# Exploring a nanobody's interface with a DUF3168 domain-containing protein

Our target was a DUF3168 domain-containing protein, with this sequence: MKQTFDTDSILYGILFNSQIKNAISGNIYLGDDRPDDSQDEDVVINSIDLTQDYHPQLGTSNVNIYVPDMLVKINNKQQSKSNRLRLKVLSEKTMKILRGAKIPGLLFTIESQYTLAEPSVKQHYVNIRISWNIQTI

Here is the starting nanobody, numbered sequentially along its chain: QLQLVESGGGLVQPGGSLRLSCEASGFILSRYTTYWYRQAPGKQRELVAFIVSNGRTNYADSVKGRFTISRDNAKNTVYLQMNSLRPEDTAIYYCVTTRWVGDESEPYWGKGTPVTVSS

The two are predicted to dock like this:
């Protein structure tokens, strides 16, 4: 049976060798490996669960795309706003890559996508949720 | 012309060792993830191990601790060192690499190299 460390590694191998690696200013990270003080556009892969009792193994992974906010001046005050264009461009590219990945015997699909704020560091990220269905062998 | 050529397969006794090689021509292997798959007669193809362009590796639970994937960039070759071989390791072993054409991966398969583990 595979573990969440294996689904992490599979997604890493797909994304690291794809065009998304060259499109972001930063890097692709697993779990909490992203530097706490990163000001770069980063992709973070974090597998949530993977069943261990029966085949097929069912599981969930998150592919998060972090983009620093834009500083804009509104009513003479600096405000931190999401970079919507950049979030859209990077998430579209990442989802195309994930949909285009052809790894024999490894079935995953994009389940959902949404955008979240990370206000403590003035960033937003797109969460791309991956659903796994891993047959034996 | 893009090619992957596997070699190093053969007949070996249980507990023995083999080293498989996958040599690429027409592209640089180290820029892509390279996978080893195997297929036993009457069974589905299974992923055995892979190496990412930055050297990160992953192994199937059935081979972990016995098999080691590595790469020699100067020879444009990926290896699978198989130790402590068991009869259940009997299969045709395939080298696979994924090249990206835009946002879509294009897998390239070798022809396979047969491995037989028996007394």
């Amino acid at each position: 049976m595979k573990q969440t460390f294996d689904t992490d590694s599979i997604l890493y191998g797909i994304l690291f060798n794809s065009q998304i690696k060259n499109a972001i200013s930063g890097n692709i990270y697993l779990g909490d490996d992203r530097p706490d003080d990163s000001q770069d556009e980063d992709v973070v892969i974090n597998s949530i669960d993977l069943t261990q009792d029966y085949h097929p193994q069912l599981g969930t992974s998150n592919v998060n795309i972090y983009v620093p906010d834009m500083l804009v001046k509104i009513n003479n005050k600096q405000q931190s706003k999401s970079n919507r264009l950049r979030l859209k461009v990077l998430s579209e590219k990442t989802m195309k890559i994930l949909r285009g990945a052809k790894i024999p015997g490894l079935l995953f699909t994009i389940e959902s996508q949404y955008t979240l704020a990370e206000p403590s560091v003035k960033q937003h990220y797109v969460n791309i949720r991956i659903s796994w269905n891993i047959q034996t062998i | 012309q893009l090619q992957l050529v596997e070699s190093g397969g053969g007949l070996v006794q249980p507990g023995g060792s083999l080293r498989l090689s996958c040599e690429a021509s027409g592209f640089i292997l180290s820029r892509y993830t390279t996978y080893w798959y195997r297929q036993a007669p009457g069974k589905q193809r299974e992923l055995v191990a892979f190496i990412v362009s930055n050297g990160r590796t992953n192994y199937a639970d059935s081979v972990k601790g016995r098999f080691t994937i590595s790469r020699d960039n100067a020879k444009n070759t990926v290896y699978l060192q198989m130790n402590s071989l068991r009869p259940e390791d009997t299969a045709i072993y395939y080298c696979v690499t994924t090249r990206w054409v835009g946002d879509e991966s294009e897998p390239y398969w070798g022809k396979g190299t047969p491995v037989t583990v028996s007394s």

All the structures and binding effects that follow were predicted by computation, not measured at the bench.

## 1. N58D

Let's begin in the binder's CDR2, where Asn58 hydrogen-bonded to the target's Asp6 and rested against its Ser9. The predicted consequence of N58D was weakened binding. The variant could not be placed reliably on the target, but a plausible reason is repulsion between the new carboxylate and that of Asp6.

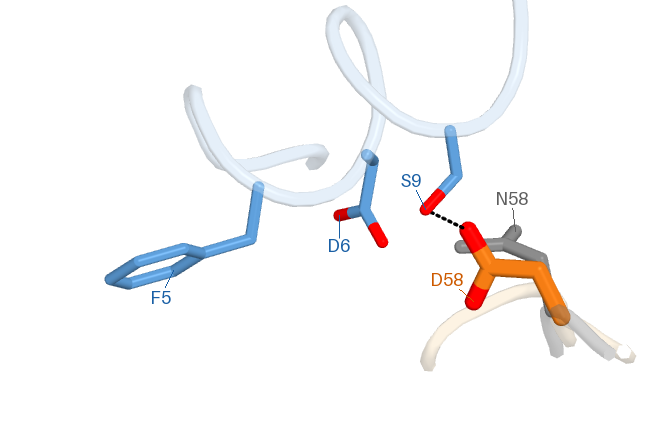
N58D near target Phe5, Asp6 and Ser9, with the old side chain in gray, the new one in orange and the target's residues in blue. The close-ups each come from a single predicted structure, whose polar contacts are dashed; some don't hold up in repeat predictions, and the text doesn't count them.

## 2. T98V

Over in CDR3, Thr98 only grazed the target's Ile103. Carrying T98V, the nanobody was predicted to bind much like its parent, the best design so far. Valine made no lasting contact with the target. It is about the size of threonine, so the hydroxyl apparently mattered little. The substitution was not kept.

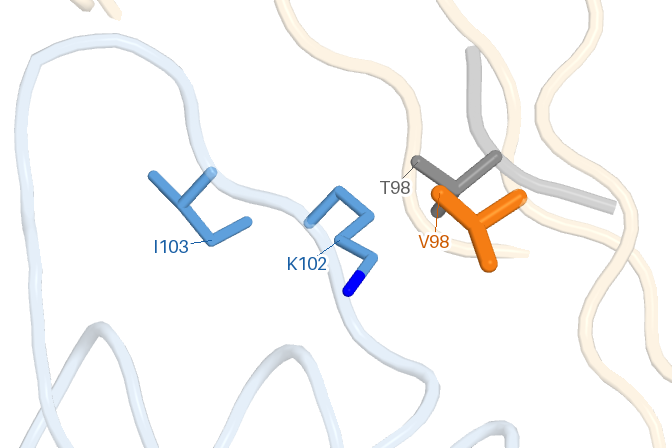
T98V beside target Lys102 and Ile103.

## 3. N58R

Back at the binder's Asn58, arginine replaced the amide that met the target's Asp6 and Ser9. Next to the parent, the N58R variant was predicted to bind far worse. You might have expected a salt bridge to Asp6, but no dependable binding geometry emerged. Arginine may simply have been too long for this spot.

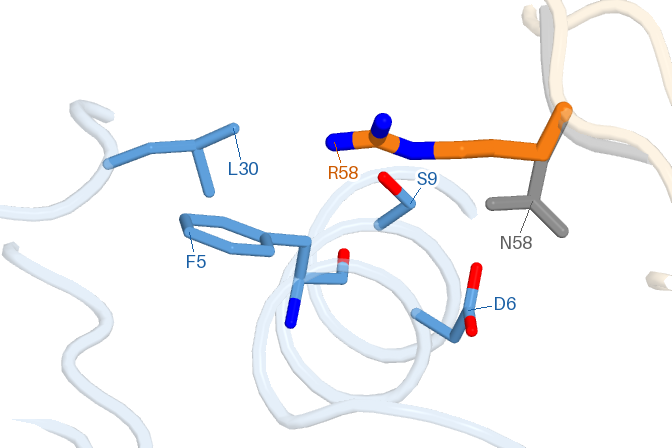
N58R laid onto the parent's pose, with target Phe5, Asp6, Ser9 and Leu30.

## 4. L29I

Consider L29I, in CDR1, where Leu29 had no consistent contact with the target. Relative to the parent, the computed affinity was lowered, and the binding arrangement became uncertain. The contacts don't explain this, although branching closer to the backbone may have disturbed the loop's shape.

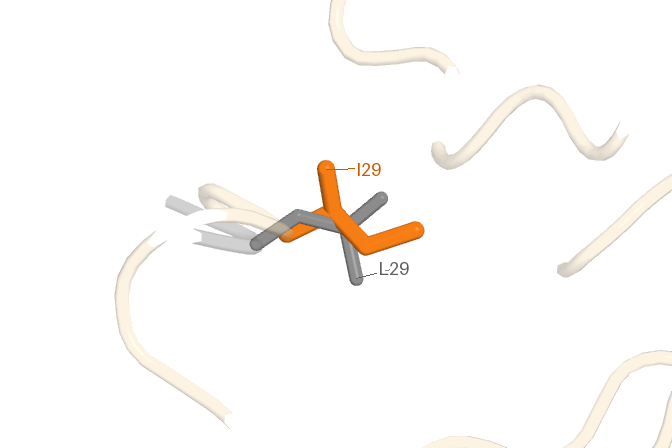
L29I, with no target residue close enough to be drawn.

## 5. S105A

In CDR3, Ser105 shared a backbone-to-backbone hydrogen bond with the target's Gly100, while its hydroxyl bonded to the target backbone at Gly100 and Lys102. Carrying S105A, the binder was expected to attach less firmly. The complex was too uncertain to show new contacts, but a methyl group cannot hydrogen-bond, so the loop probably lost an anchor.

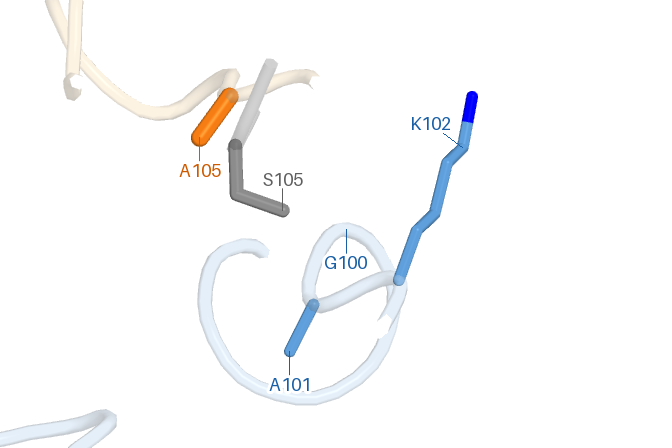
S105A alongside target Gly100, Ala101 and Lys102.

## 6. T98W

Now tryptophan took the place of the binder's Thr98, which had just brushed the target's Ile103. With T98W, predicted binding weakened, and the variant found no clear position on the target. Since valine had been tolerated, the likely trouble was the bulk of the indole ring.

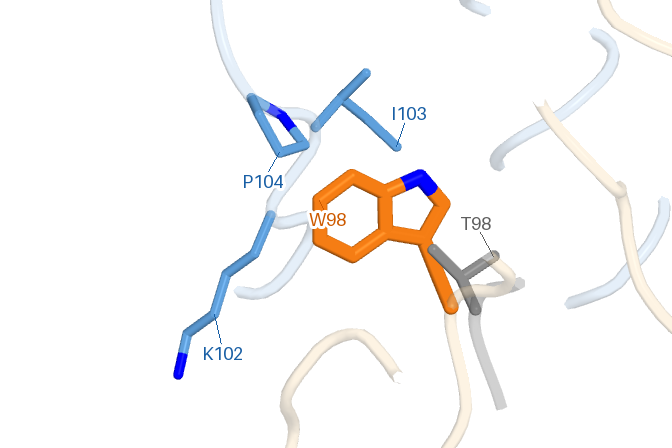
T98W superimposed on the parent's pose, with target Lys102, Ile103 and Pro104.

## 7. N58S

Serine brought a shorter, still neutral side chain to binder position 58, where asparagine contacted the target's Asp6 and Ser9. The consequence of N58S was weaker modelled binding, with no trustworthy structure to inspect. Taken with aspartate and arginine, this suggests that the site needed both the reach and the neutral hydrogen-bonding group of asparagine.

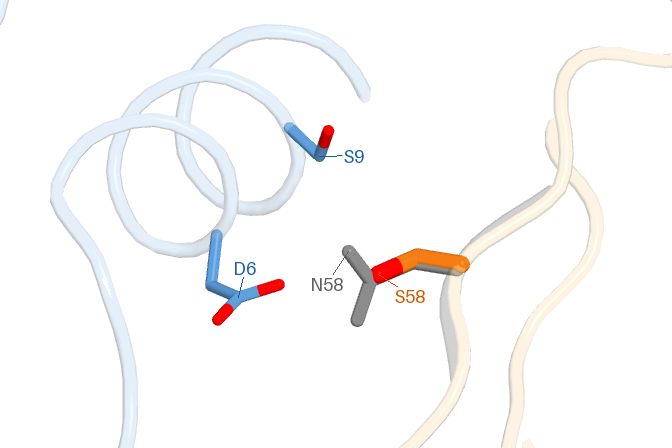
N58S next to target Asp6 and Ser9.

## 8. N54I

Nearby in CDR2, Asn54 hydrogen-bonded to the target's Tyr12 and lay against its Phe16. Carrying N54I, the nanobody was predicted to be a far weaker binder than the parent. Its placement was unresolved. Aromatic neighbors might seem to invite a hydrophobic residue, but isoleucine cannot bond to the tyrosine hydroxyl, and its branched shape may also have strained the loop.

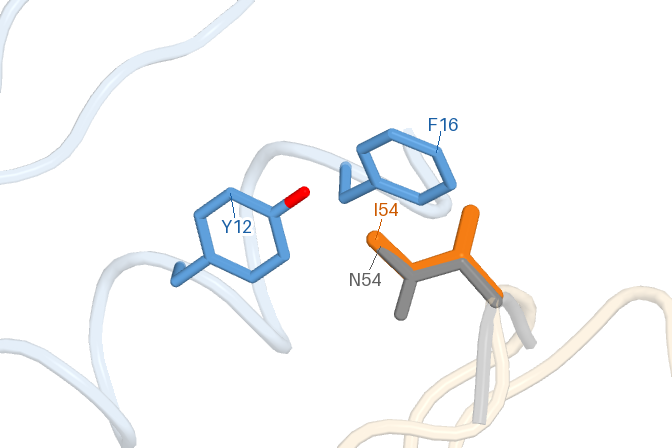
N54I laid onto the parent's pose, with target Tyr12 and Phe16.

## 9. Y32D

In CDR1, Tyr32 made only glancing contact with the target's Asn17, and here it became a small, charged aspartate. Next to the parent, still the starting design, the Y32D variant was predicted to bind far better. It became the new parent.

Yet Asp32 also did no more than skim Asn17. Elsewhere, binder Pro107 gained contact with target Pro104, while binder Trp100 lost its hydrogen bond to the backbone of target Asn17. Those shifts don't readily explain so large a gain. Perhaps removing the ring let the loops settle differently.

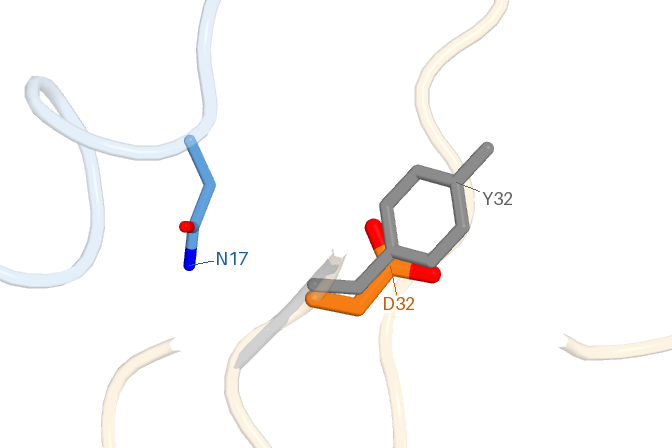
Y32D beside target Asn17.

## 10. D103A

Asp103, in CDR3, formed a salt bridge with the target's Lys93 and leaned on its Lys96 and Ile97. Consider trimming it with D103A. Relative to the new parent, predicted affinity was sharply lowered. No reliable contacts could be read, but alanine presumably gave up both the attraction to this lysine-rich patch and some of the packing.

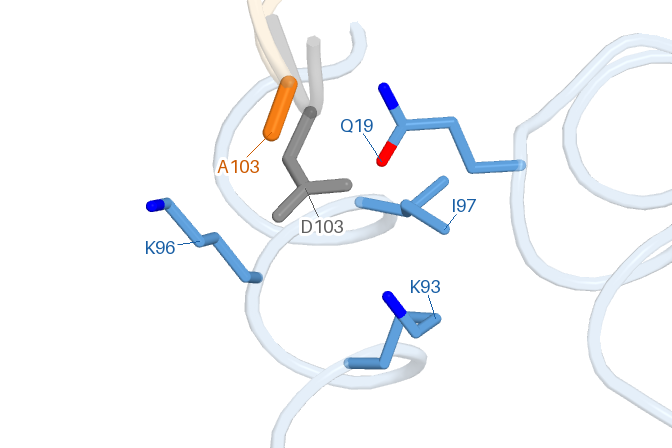
D103A among target Gln19, Lys93, Lys96 and Ile97.

## 11. N58R with Asp32 in place

In this parent, the binder's Asn58 hydrogen-bonded to both Asp6 and Ser9 of the target. Carrying N58R, the binder was expected to attach far less firmly. As before, it had no well-defined bound position. Arginine probably could not reproduce the amide's close-range bonds in either background.

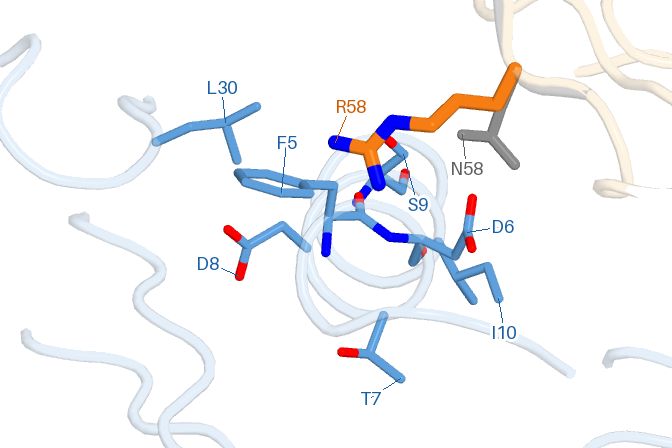
N58R overlaid on the parent's pose, with target Phe5 through Ile10 and Leu30.

## 12. D103T

Next, threonine replaced the binder's Asp103, the partner of target Lys93, Lys96 and Ile97. With D103T, computed binding weakened greatly. Thr103 still touched Lys96 and Ile97, but the salt bridge was gone, and binder Tyr35 lost its contact with target Ile103. A small polar group was apparently no substitute for the charge.

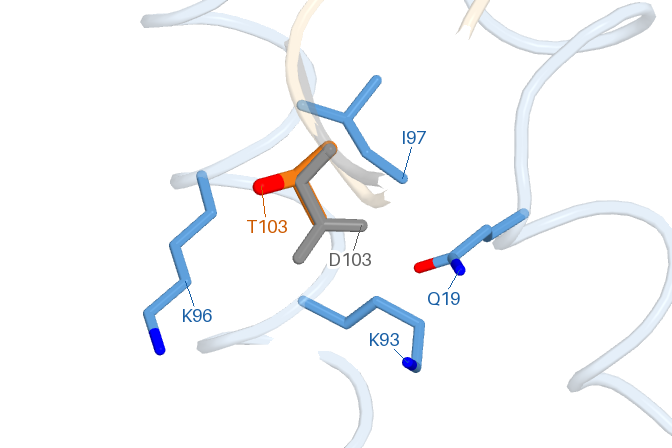
D103T with target Gln19, Lys93, Lys96 and Ile97.

## 13. D103L

What about leucine in place of the binder's Asp103, facing the same target lysines and Ile97? The predicted consequence of D103L was weakened binding, though less severely than with alanine or threonine. Leu103 lost the salt bridge, stayed against target Lys96 and Ile97, and also reached target Gln19. That extra packing may have partly repaid the missing charge.

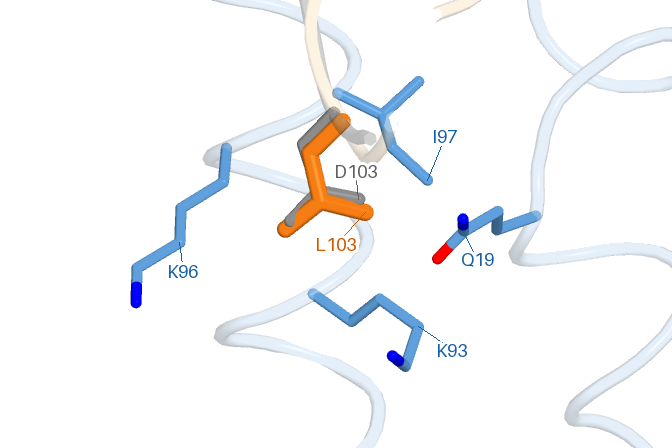
D103L near target Gln19, Lys93, Lys96 and Ile97.

## 14. G102Q

One step back along CDR3, Gly102 came just within reach of the target's Gln19. Carrying G102Q, the nanobody was modelled as a much weaker binder than the parent, and no convincing complex emerged. Glycine takes little room and permits unusual backbone angles, and the loop may have depended on either property.

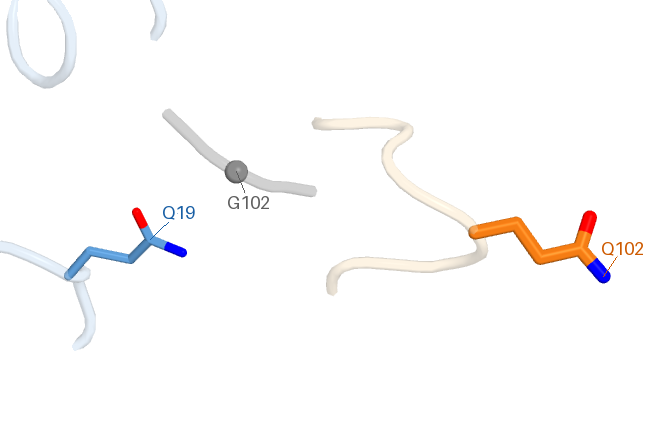
G102Q laid onto the parent's pose, beside target Gln19.

## 15. T98W with Asp32 in place

In this background, the binder's Thr98 lightly touched the target's Lys102 and Ile103. Next to the parent, the T98W variant was predicted to bind far worse. Again its position was uncertain, and again the result fit a space that could hold threonine or valine but not a large ring.

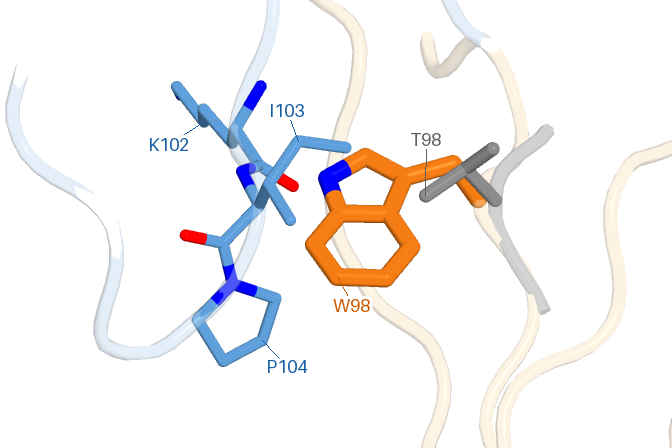
T98W overlaid on the parent's pose, near target Lys102, Ile103 and Pro104.

## 16. E104S

Consider E104S. The binder's Glu104 had formed a salt bridge with target Lys102 in the starting design, but in this parent it merely grazed target Gly100. The predicted affinity was neither appreciably raised nor lowered. Ser104 made the same faint contact, suggesting that glutamate contributed little in this background. The parent kept Glu104.

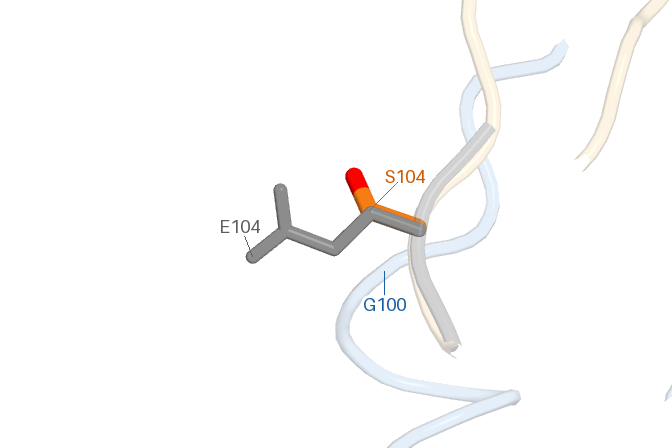
E104S beside target Gly100.

## 17. S105Q

Recall the binder's Ser105, hydrogen-bonded to the target backbone at Gly100 and Lys102. Carrying S105Q, the binder was expected to attach more firmly, and this variant became the parent.

Gln105 kept the backbone-to-backbone bond with Gly100 and the bond to Lys102. It gave up the side-chain bond to Gly100, but now nestled against target Ala101 and Lys102. Elsewhere, binder Trp100 gained contact with target Gly100, and binder Glu104 regained its salt bridge with target Lys102. In exchange, binder Asp103 let go of target Lys93 and Ile97, and binder Pro107 left target Pro104. Glutamine probably helped by adding contact surface while preserving hydrogen bonding that alanine could not offer.

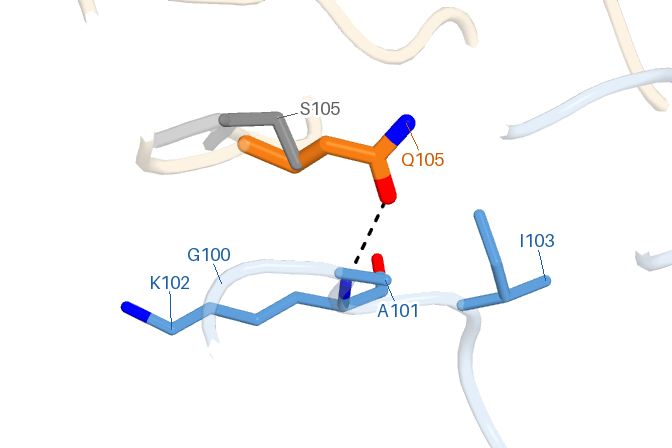
S105Q along target Gly100, Ala101, Lys102 and Ile103.

## 18. F50W

In CDR2, Phe50 sat against Ser9 and Ile10 on a target helix. With F50W, predicted binding weakened. Trp50 touched the same residues, but binder Thr33 lost its hydrogen bond to the backbone of target Gly13. The larger ring may have nudged the binder out of alignment without gaining a new partner.

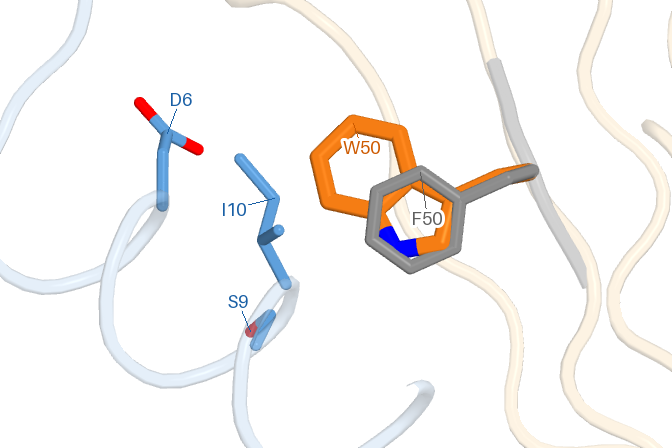
F50W near target Asp6, Ser9 and Ile10.

## What this target wants from a binder

The best design carried Y32D and S105Q, and was predicted to bind far better than the starting nanobody, with a confidently modelled interface.

Here is its sequence: QLQLVESGGGLVQPGGSLRLSCEASGFILSRDTTYWYRQAPGKQRELVAFIVSNGRTNYADSVKGRFTISRDNAKNTVYLQMNSLRPEDTAIYYCVTTRWVGDEQEPYWGKGTPVTVSS

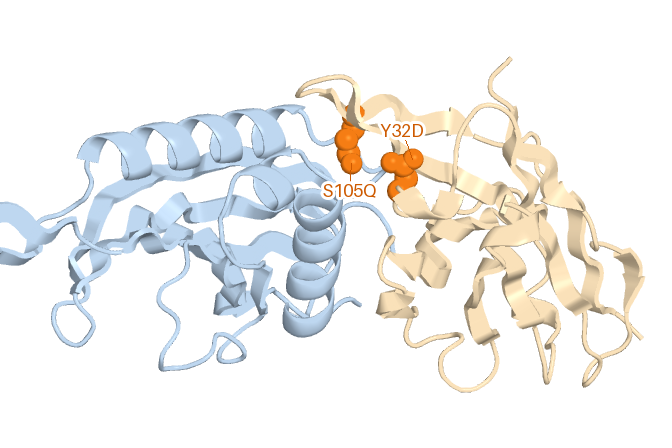
The whole final complex, with the target in pale blue, the binder in pale orange and the Y32D and S105Q side chains as orange spheres.

So what did the predictions favor? Along the target's stretch from Asp6 to Asn17, they favored closely fitting side chains: the binder's Asn54 and Asn58 for hydrogen bonds, and Phe50 for packing. Binder Thr33, Val52, Ser53 and Arg56 completed that face, though they were never varied. At its edge, aspartate did much better than tyrosine at binder position 32, for reasons that remained unclear.

Around the target's Lys96 to Lys102, they favored glutamine at binder position 105, able both to pack and to bond to exposed backbone. Aspartate beat every replacement at binder position 103, although its salt bridge was absent from the final model, while position 104 tolerated serine in the background tested. Binder Trp100 spanned both target regions, and binder Tyr35, Tyr37 and Trp109 covered target Ile103 and Pro104. These aromatic residues looked important but went untested.

Finally, the predictions argued against a charged or shortened side chain at binder position 58, isoleucine at 29 or 54, and alanine at 105. They also favored restraint in size: a small residue at 98, glycine at 102, and phenylalanine rather than tryptophan at 50.